# Mutations in an antibody Fv directed at a PqqD family protein

A lone tryptophan, set in a strand among aliphatic side chains, marked the site examined on a PqqD family protein from Bacteria candidate phyla. All structures and effects described here came from computational models, and none was checked by experiment.

Target sequence: MVPTAVACLEGSAGPLSPGPAPGPMIVAKSPKTAWQVIEGEAVILSMDTKVLRGLNPVGSRIWELIDGQRSLEEITGVIVQEFEVAPGVAVQDVQAFVQELLDRGLVTRRP

Starting Fv: VH: EVQLVESGGGLVQPGGSLRLSCAASGFDISNYLIHWVRQAPGKGLEWVASIFPALGFESYADSVKGRFTISADTSKNTAYLQMNSLRAEDTAVYYCARNRNPSALLISSMGGFPIAYWGQGTLVTVSS VL: DIQMTQSPSSLSASVGDRVTITCRASQSIDSGLAWYQQKPGKAPKLLIYSASSLQSGVPSRFSGSRSGTDFTLTISSLQPEDFATYYCQQYYSYPYTFGQGTKVEIK

Predicted complex (target, then binder):
């Protein structure tokens, strides 16, 4: 069974902040993180806080696609192709997940 | 199957040193969080130290910082606990343990992973 | 450090009883809480993780719940093999900390 993108939203904090128009947002993994992807699941260490976090398979795939070059739209496209999820749901789930990564300092916006 | 086998426990005098070993099989220890958890006779569980070898992560309980060192030799698939300057209150059964697979976890503010696999324990007695 | 206050320290119960054990965290730990069972001379066994998720192979009579920083382990109908000591443990942040334990004894 193909995992759904909605599993990535468990544990999300508060309402999303109003942001700039979607589309060309690009994020990169924070240089303060170390990670490994093991059996399709990422483990991320925040080197400054010594916090370890785990991601489910969909979140781990999003993490792998974060390369400082792909936009959220491009990441969403890959997720829709690889997982059983409606495109509109995937847009919202990817945006919410990436915002959670931003809030925790795991990724940074590219200028 | 995942197995963890501790060894190296024994009787040691206060101020002495001892090295515990945790031989792992069924998985590659470099890719998992490995813990030492101890239990003094008739007492509860106390976390001692953790290592994630592939990430260069290690963390220690305040009660053992500066005295104990957790390490791993990934070529032997074995974790270690070097215990120096031992005290009577370090007397305990020492368990080696491994985290649960993270597949059930989501992004959250959780700082680690639950422990799912435990060895049989090895007894360390610090006594004159 | 996050303190885990577990209660009661011991209880006596009969086979078939509903048993509840509580654990309070000294600060928010979200759902980063596990429950373990330990029998004498044995290593602990994971029962519940993420406050309420049942570990594979654990009987469905075990359940966990969360209300804020209060966490509860429930055994809906106590069985002879359930007489043991139970520990909660937070894994939200280092240092990991355990509750003091609850010994469940046969009445």
């Amino acid at each position: 069974m193909v995992p759904t993108a909605v599993a990535c939203l468990e544990g999300s904090a508060g309402p999303l902040s109003p942001g700039p128009a979607p589309g060309p947002m690009i994020v990169a993994k924070s240089p303060k993180t170390a990670w490994q992807v093991i059996e399709g699941e990422a483990v991320i260490l925040s080197m400054d806080t010594k916090v370890l976090r785990g991601l489910n398979p969909v979140g781990s795939r999003i993490w792998e696609l974060i390369d400082g070059q792909r936009s959220l739209e491009e990441i969403t496209g890959v997720i829709v192709q690889e997982f059983e999820v409606a495109p509109g749901v995937a847009v919202q789930d990817v945006q919410a997940f990436v915002q959670e990564l931003l809030d925790r300092g795991l990724v940074t916006r590219r200028p | 199957e995942v197995q963890l086998v501790e060894s190296g426990g024994g009787l040691v005098q206060p101020g002495g040193s001892l090295r515990l070993s945790c031989a792992a099989s069924g998985f590659d220890i470099s890719n998992y969080l490995i813990h030492w958890v101890r239990q003094a006779p008739g007492k509860g569980l106390e976390w001692v130290a953790s290592i994630f070898p592939a990430l260069g992560f290690e963390s220690y309980a305040d009660s053992v910082k500066g005295r104990f060192t957790i390490s791993a030799d990934t070529s032997k698939n074995t974790a270690y606990l070097q215990m120096n300057s031992l005290r009577a209150e370090d007397t305990a059964v020492y368990y080696c343990a491994r985290n649960r697979n993270p597949s059930a976890l989501l992004i959250s503010s959780m700082g680690g992973f639950p422990i799912a696999y435990w060895g049989q324990g090895t007894l360390v007695t610090v006594s004159s | 450090d996050i303190q885990m206050t577990q209660s009661p320290s011991s209880l006596s119960a009969s086979v078939g009883d509903r048993v509840t054990i509580t654990c309070r965290a000294s600060q928010s730990i979200d759902s980063g809480l596990a429950w373990y069972q330990q029998k004498p001379g044995k290593a602990p066994k994971l029962l519940i993780y993420s406050a309420s998720s049942l570990q594979s192979g654990v009987p469905s009579r075990f359940s966990g719940s969360r209300s804020g920083t209060d966490f509860t382990l429930t055994i809906s109908s106590l069985q002879p093999e359930d007489f043991a000591t139970y520990y909660c443990q937070q894994y939200y942040s280092y240092p990991y900390t355990f509750g003091q334990g609850t010994k469940v004894e046969i009445k």

Residues were numbered sequentially along each chain, without an antibody numbering scheme. Binder residues are labelled heavy or light, and all others belong to the target. Each mutant was built on and compared with the baseline, the best design up to that point.

## Heavy leucine 55 to tyrosine

Heavy Leu55, in CDR-H2, packed against target Ala34, Trp35, Gln36 and Leu45. With tyrosine there, the complex was predicted to be less stable. The mutant could not be placed reliably, but a rigid ring may have been too large for this strand surface.

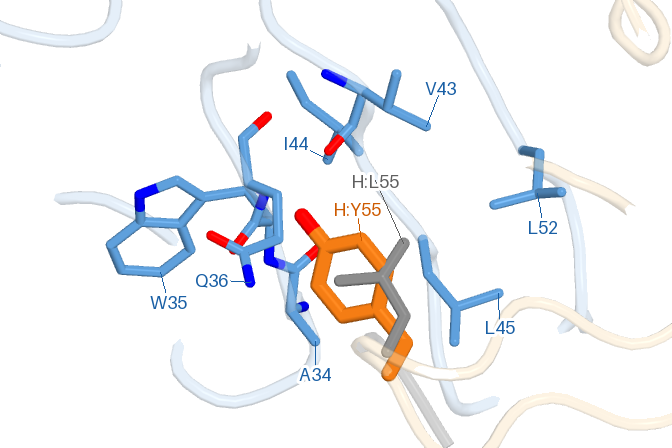
Heavy leucine 55 to tyrosine, overlaid on the earlier pose near Trp35, Gln36 and Leu45, with the old side chain gray, the new one orange and target residues blue. The close-ups each come from a single predicted structure, whose polar contacts are dashed; some don't hold up in repeat predictions, and the text doesn't count them.

## Heavy leucine 55 to lysine

Lysine replaced the same leucine beside target Trp35 and Leu45. The mutant behaved as a compromised binder in the model. Its pose was also uncertain, although a charge would plausibly be costly against this largely nonpolar patch. Leucine was retained.

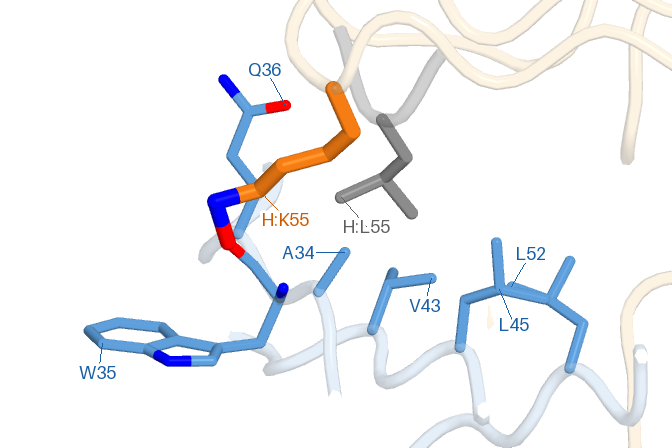
Heavy leucine 55 to lysine, with target Ala34, Trp35, Gln36 and Leu45.

## Heavy serine 108 to alanine

Heavy Ser108, in CDR-H3, had no consistent target contact. In predicted binding, alanine tied with the baseline. It packed against target Val58 and Phe97 and formed a backbone hydrogen bond to Asp93, while new contacts appeared elsewhere with Ile38, Glu39 and Val51. These additions brought no evident gain, and serine stayed.

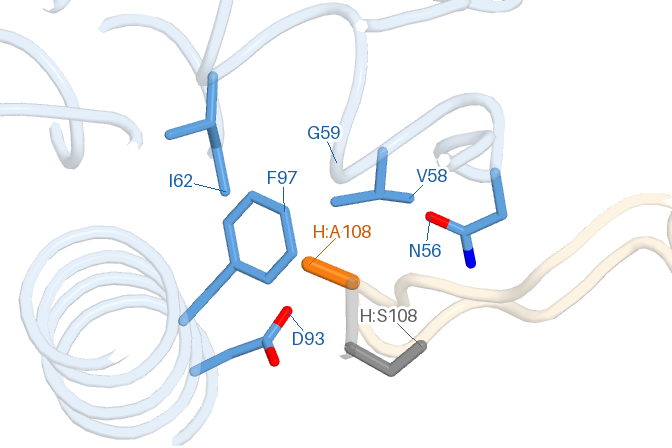
Heavy serine 108 to alanine, with the old binder overlaid on the new pose near target Val58, Asp93 and Phe97.

## Heavy phenylalanine 52 to arginine

Heavy Phe52, in CDR-H2, rested on target Ile38 and Val43. With arginine, the complex was expected to form less readily. No dependable pose emerged, but these two aliphatic residues probably suited a ring better than a charged group. Phenylalanine was kept.

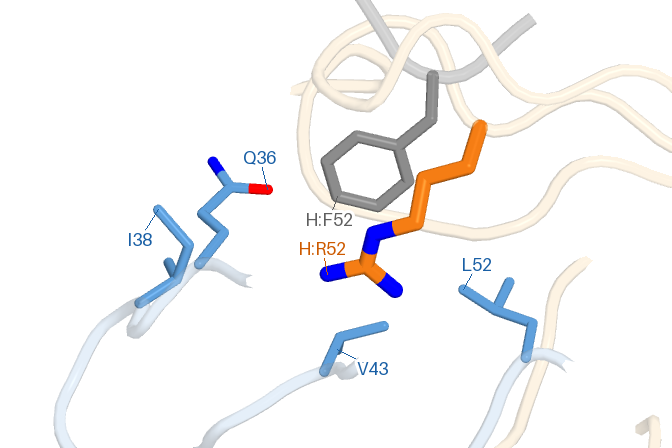
Heavy phenylalanine 52 to arginine, with target Ile38 and Val43.

## Heavy glycine 112 to histidine

Heavy Gly112, in CDR-H3, only grazed target Leu52. The histidine mutant was predicted to bind far more tightly and became the baseline. Histidine hydrogen-bonded to the backbone of Leu52 and packed against Arg53. Its polar ring apparently both satisfied a strand backbone group and covered surface that glycine could not reach.

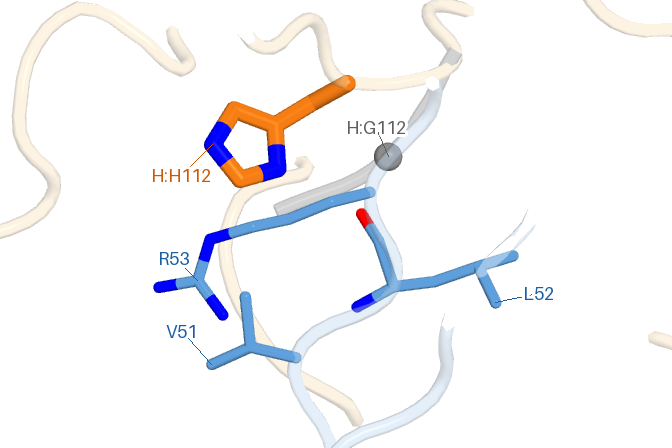
Heavy glycine 112 to histidine, with target Val51, Leu52 and Arg53.

## Light tyrosine 92 to arginine

Light Tyr92, in CDR-L3, lay against target Val51. With arginine, the modelled complex was much less stable, and the mutation was dropped. The Val51 contact persisted, but the new positive charge sat close to target Arg53 and Arg104, making repulsion the likely cause.

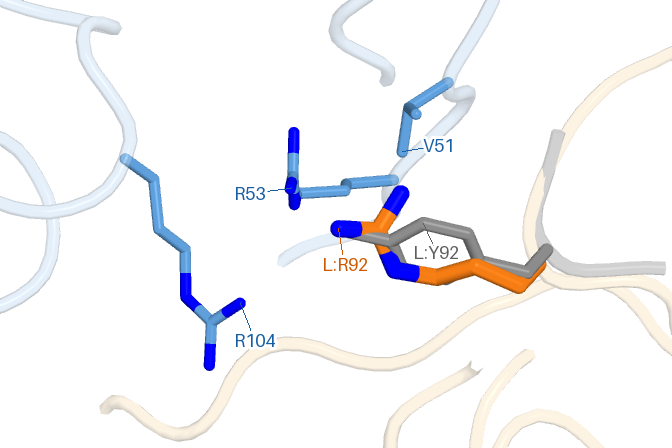
Light tyrosine 92 to arginine, with target Val51, Arg53 and Arg104.

## Light aspartate 30 to asparagine

Light Asp30, in CDR-L1, formed a salt bridge with target Arg104. The asparagine mutant was predicted to be a severely compromised binder. Its position on the target was unresolved. Because asparagine preserves the size of aspartate but not its charge, the charge probably mattered, and aspartate was retained.

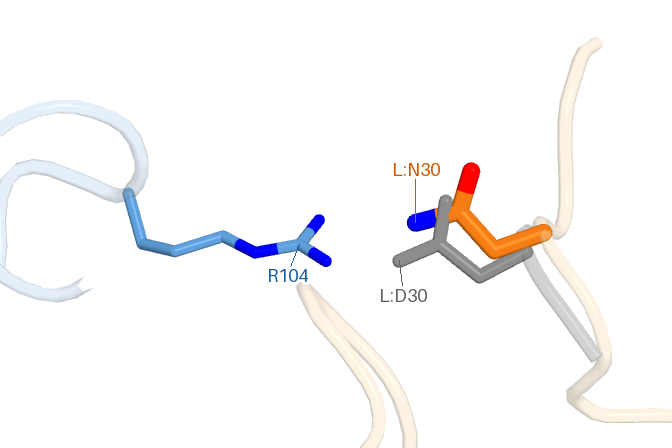
Light aspartate 30 to asparagine, overlaid on the earlier pose beside target Arg104.

## Heavy glycine 111 to tyrosine

Heavy Gly111, in CDR-H3, shared a backbone hydrogen bond with target Gly54. In computed binding, the advantage went to tyrosine, which was carried forward. It preserved that bond, packed against target Gly54 and Leu55, and hydrogen-bonded to Glu41. A strand glycine leaves room for a ring, and the hydroxyl likely added a polar anchor.

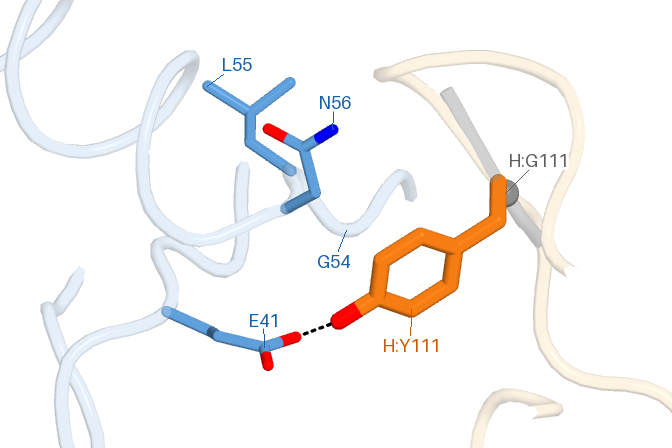
Heavy glycine 111 to tyrosine, with target Glu41, Gly54 and Leu55.

## Heavy histidine 112 to proline

Heavy His112 bonded to the backbone of target Leu52 and lay against Arg53. With proline, the complex was predicted to form far less readily. Proline made only marginal contact with Leu52, and light Tyr92 lost a hydrogen bond to Arg53, although heavy Met110 gained contact with Arg104. Like glycine, proline lacks a hydrogen-bonding side chain, which may explain the result. Histidine stayed.

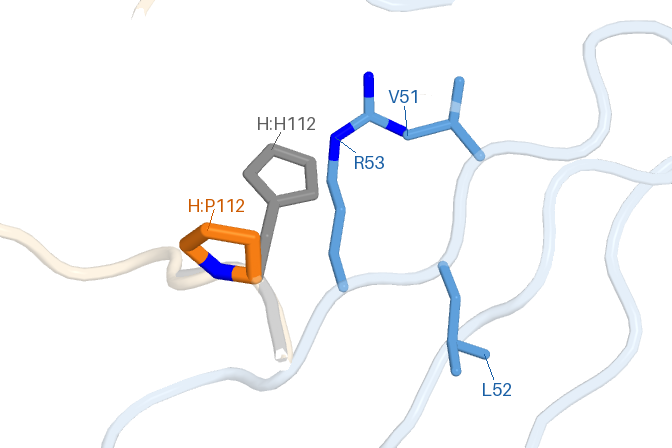
Heavy histidine 112 to proline, with target Val51, Leu52 and Arg53.

## Heavy tyrosine 111 to tryptophan

Heavy Tyr111 engaged target Glu41, Gly54 and Leu55. The tryptophan mutant was modelled as a much looser binder than the baseline. It kept the backbone bond and packing and also reached Asn56, but the Glu41 hydrogen bond disappeared, as did that between light Tyr92 and Arg53. Extra ring area apparently could not replace a well-placed hydroxyl.

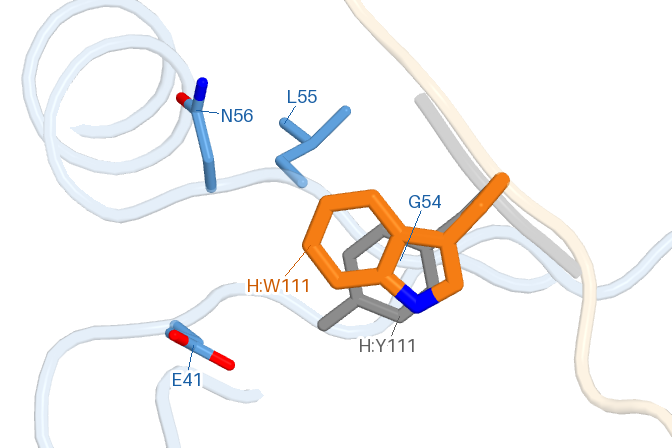
Heavy tyrosine 111 to tryptophan, with target Glu41, Gly54, Leu55 and Asn56.

## Heavy tyrosine 111 to proline

Proline replaced the same tyrosine, which spanned target Glu41 to Leu55. The predicted complex was far less stable, so tyrosine remained. The Gly54 contacts survived, but those with Glu41 and Leu55 did not. Heavy Ser109 also lost its backbone bond to Asn56, and both it and heavy Met110 left Phe97, suggesting that proline distorted the loop.

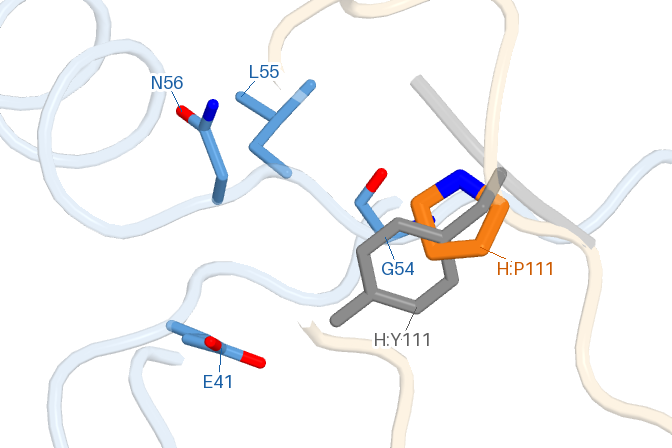
Heavy tyrosine 111 to proline, with target Glu41, Gly54, Leu55 and Asn56.

## Heavy proline 102 to asparagine

Heavy Pro102, in CDR-H3, lightly brushed target Glu41. The asparagine mutant was equivalent to the baseline in the model and was not adopted. It hydrogen-bonded to Glu41, but a further bond to a carboxylate already engaged by heavy Tyr111 may have added little.

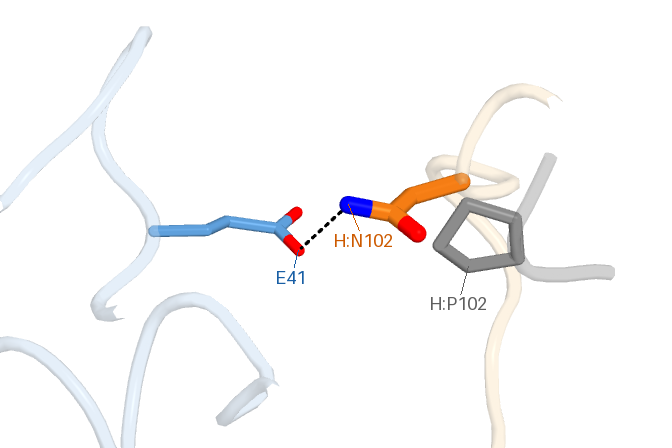
Heavy proline 102 to asparagine, with target Glu41.

## Heavy methionine 110 to isoleucine

Heavy Met110, in CDR-H3, packed among target Leu55, Phe97, Glu100, Leu101 and Leu106. Isoleucine and the baseline were level in predicted binding. The branched side chain kept Leu55 and Phe97 and exchanged the others for Arg53 and Arg104. Light Asp30 lost its salt bridge and light Tyr92 its hydrogen bond. The contacts did not explain why these losses were tolerated, and methionine stayed.

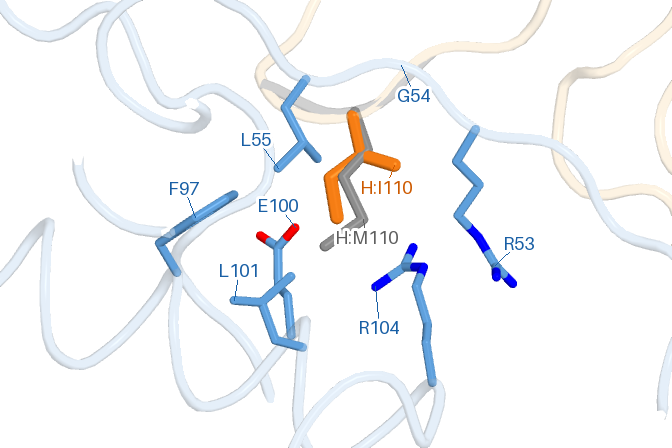
Heavy methionine 110 to isoleucine, with target Arg53, Leu55, Phe97, Leu101 and Arg104.

## Heavy serine 109 to phenylalanine

Heavy Ser109, in CDR-H3, paired its backbone with target Asn56 and touched Phe97. With phenylalanine, the complex was expected to form more readily, and this mutant became the baseline. Both contacts persisted, and the ring extended to Val58, Gly59 and Asp93. It probably filled a largely nonpolar space between helices that serine had left open.

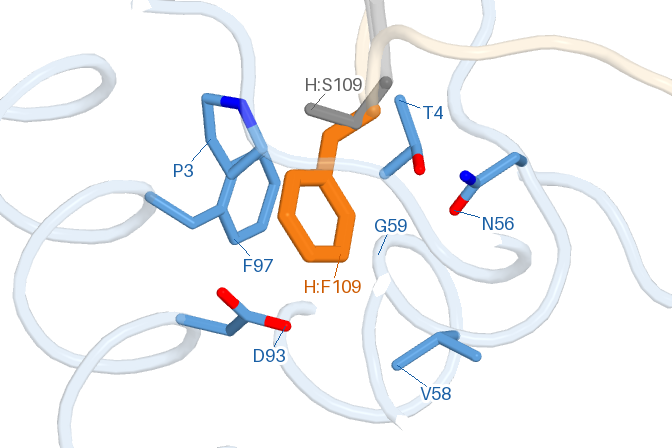
Heavy serine 109 to phenylalanine, with target Asn56, Val58, Gly59, Asp93 and Phe97.

## Heavy isoleucine 107 to leucine

Heavy Ile107, in CDR-H3, had no persistent contact with the target. The leucine mutant was predicted to bind about as tightly as the baseline and was set aside. Leucine also stayed clear of the target, so altered branching presumably mattered little.

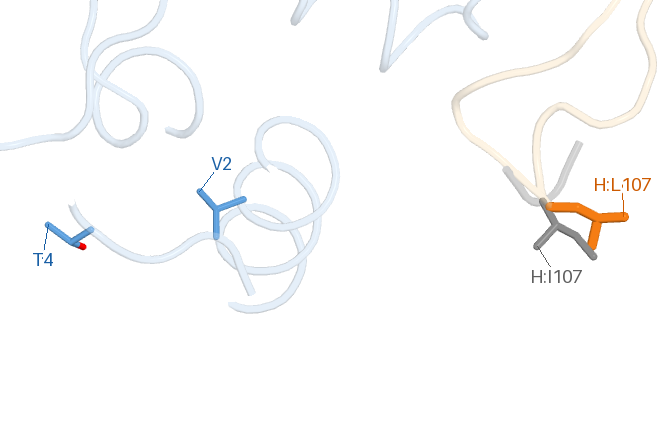
Heavy isoleucine 107 to leucine, with target Val2 and Thr4.

## Heavy leucine 106 to isoleucine

Heavy Leu106, in CDR-H3, just reached target Asn56. With isoleucine, the modelled complex was about as stable as before, and leucine was kept. The contact remained marginal, consistent with a position at the rim of the interface.

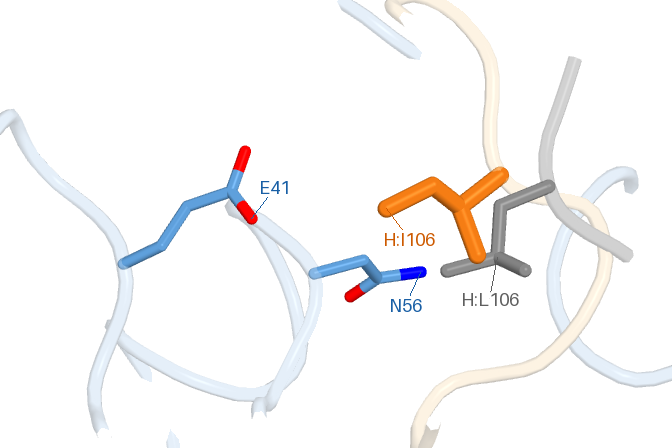
Heavy leucine 106 to isoleucine, with target Glu41 and Asn56.

## Heavy isoleucine 107 to threonine

Threonine replaced heavy Ile107, which lacked a steady partner on the target. The mutant behaved much like the baseline in the predictions and was not carried forward. Threonine found no partner either, suggesting that this position tolerated modest changes in size and polarity.

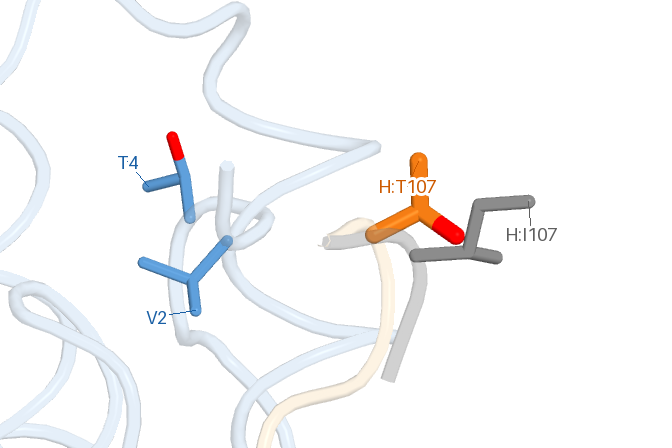
Heavy isoleucine 107 to threonine, with target Val2 and Thr4.

## Final design and requirements of the target

The best design combined three heavy mutations: glycine 112 to histidine, glycine 111 to tyrosine and serine 109 to phenylalanine. It was predicted to bind far better than the starting Fv, with a confidently modelled interface.

Final Fv: VH: EVQLVESGGGLVQPGGSLRLSCAASGFDISNYLIHWVRQAPGKGLEWVASIFPALGFESYADSVKGRFTISADTSKNTAYLQMNSLRAEDTAVYYCARNRNPSALLISFMYHFPIAYWGQGTLVTVSS VL: DIQMTQSPSSLSASVGDRVTITCRASQSIDSGLAWYQQKPGKAPKLLIYSASSLQSGVPSRFSGSRSGTDFTLTISSLQPEDFATYYCQQYYSYPYTFGQGTKVEIK

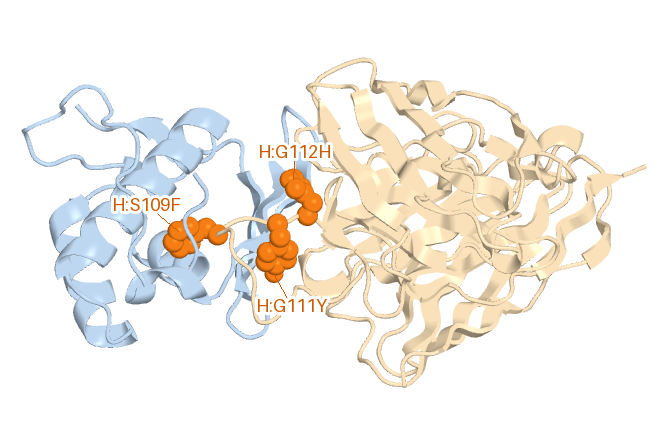
The final complex, with the target pale blue, the binder pale orange and side chains that differ from the start as orange spheres.

The predictions favored a CDR-H3 that paired its backbone with target Gly54 and Asn56 and filled the neighboring surface with rings. Heavy 109 suited phenylalanine beside Val58 and Phe97, and heavy 110 accepted either methionine or isoleucine. Heavy 111 preferred tyrosine, which reached Glu41, and heavy 112 preferred histidine, which bonded to the Leu52 backbone. Heavy Phe113, never varied, covered Val43 and Leu52 through Gly54.

Around this core, the models favored nonpolar heavy Phe52 and Leu55 against the target strands, acidic light Asp30 opposite Arg104, and uncharged light Tyr92 beside Val51 and Arg53. They disfavored positive charge at heavy 52, heavy 55 and light 92, larger rings at heavy 55 and 111, and proline at heavy 111 and 112. The mutations tried at heavy 102 and 106 through 108 made little predicted difference, even when they added contacts.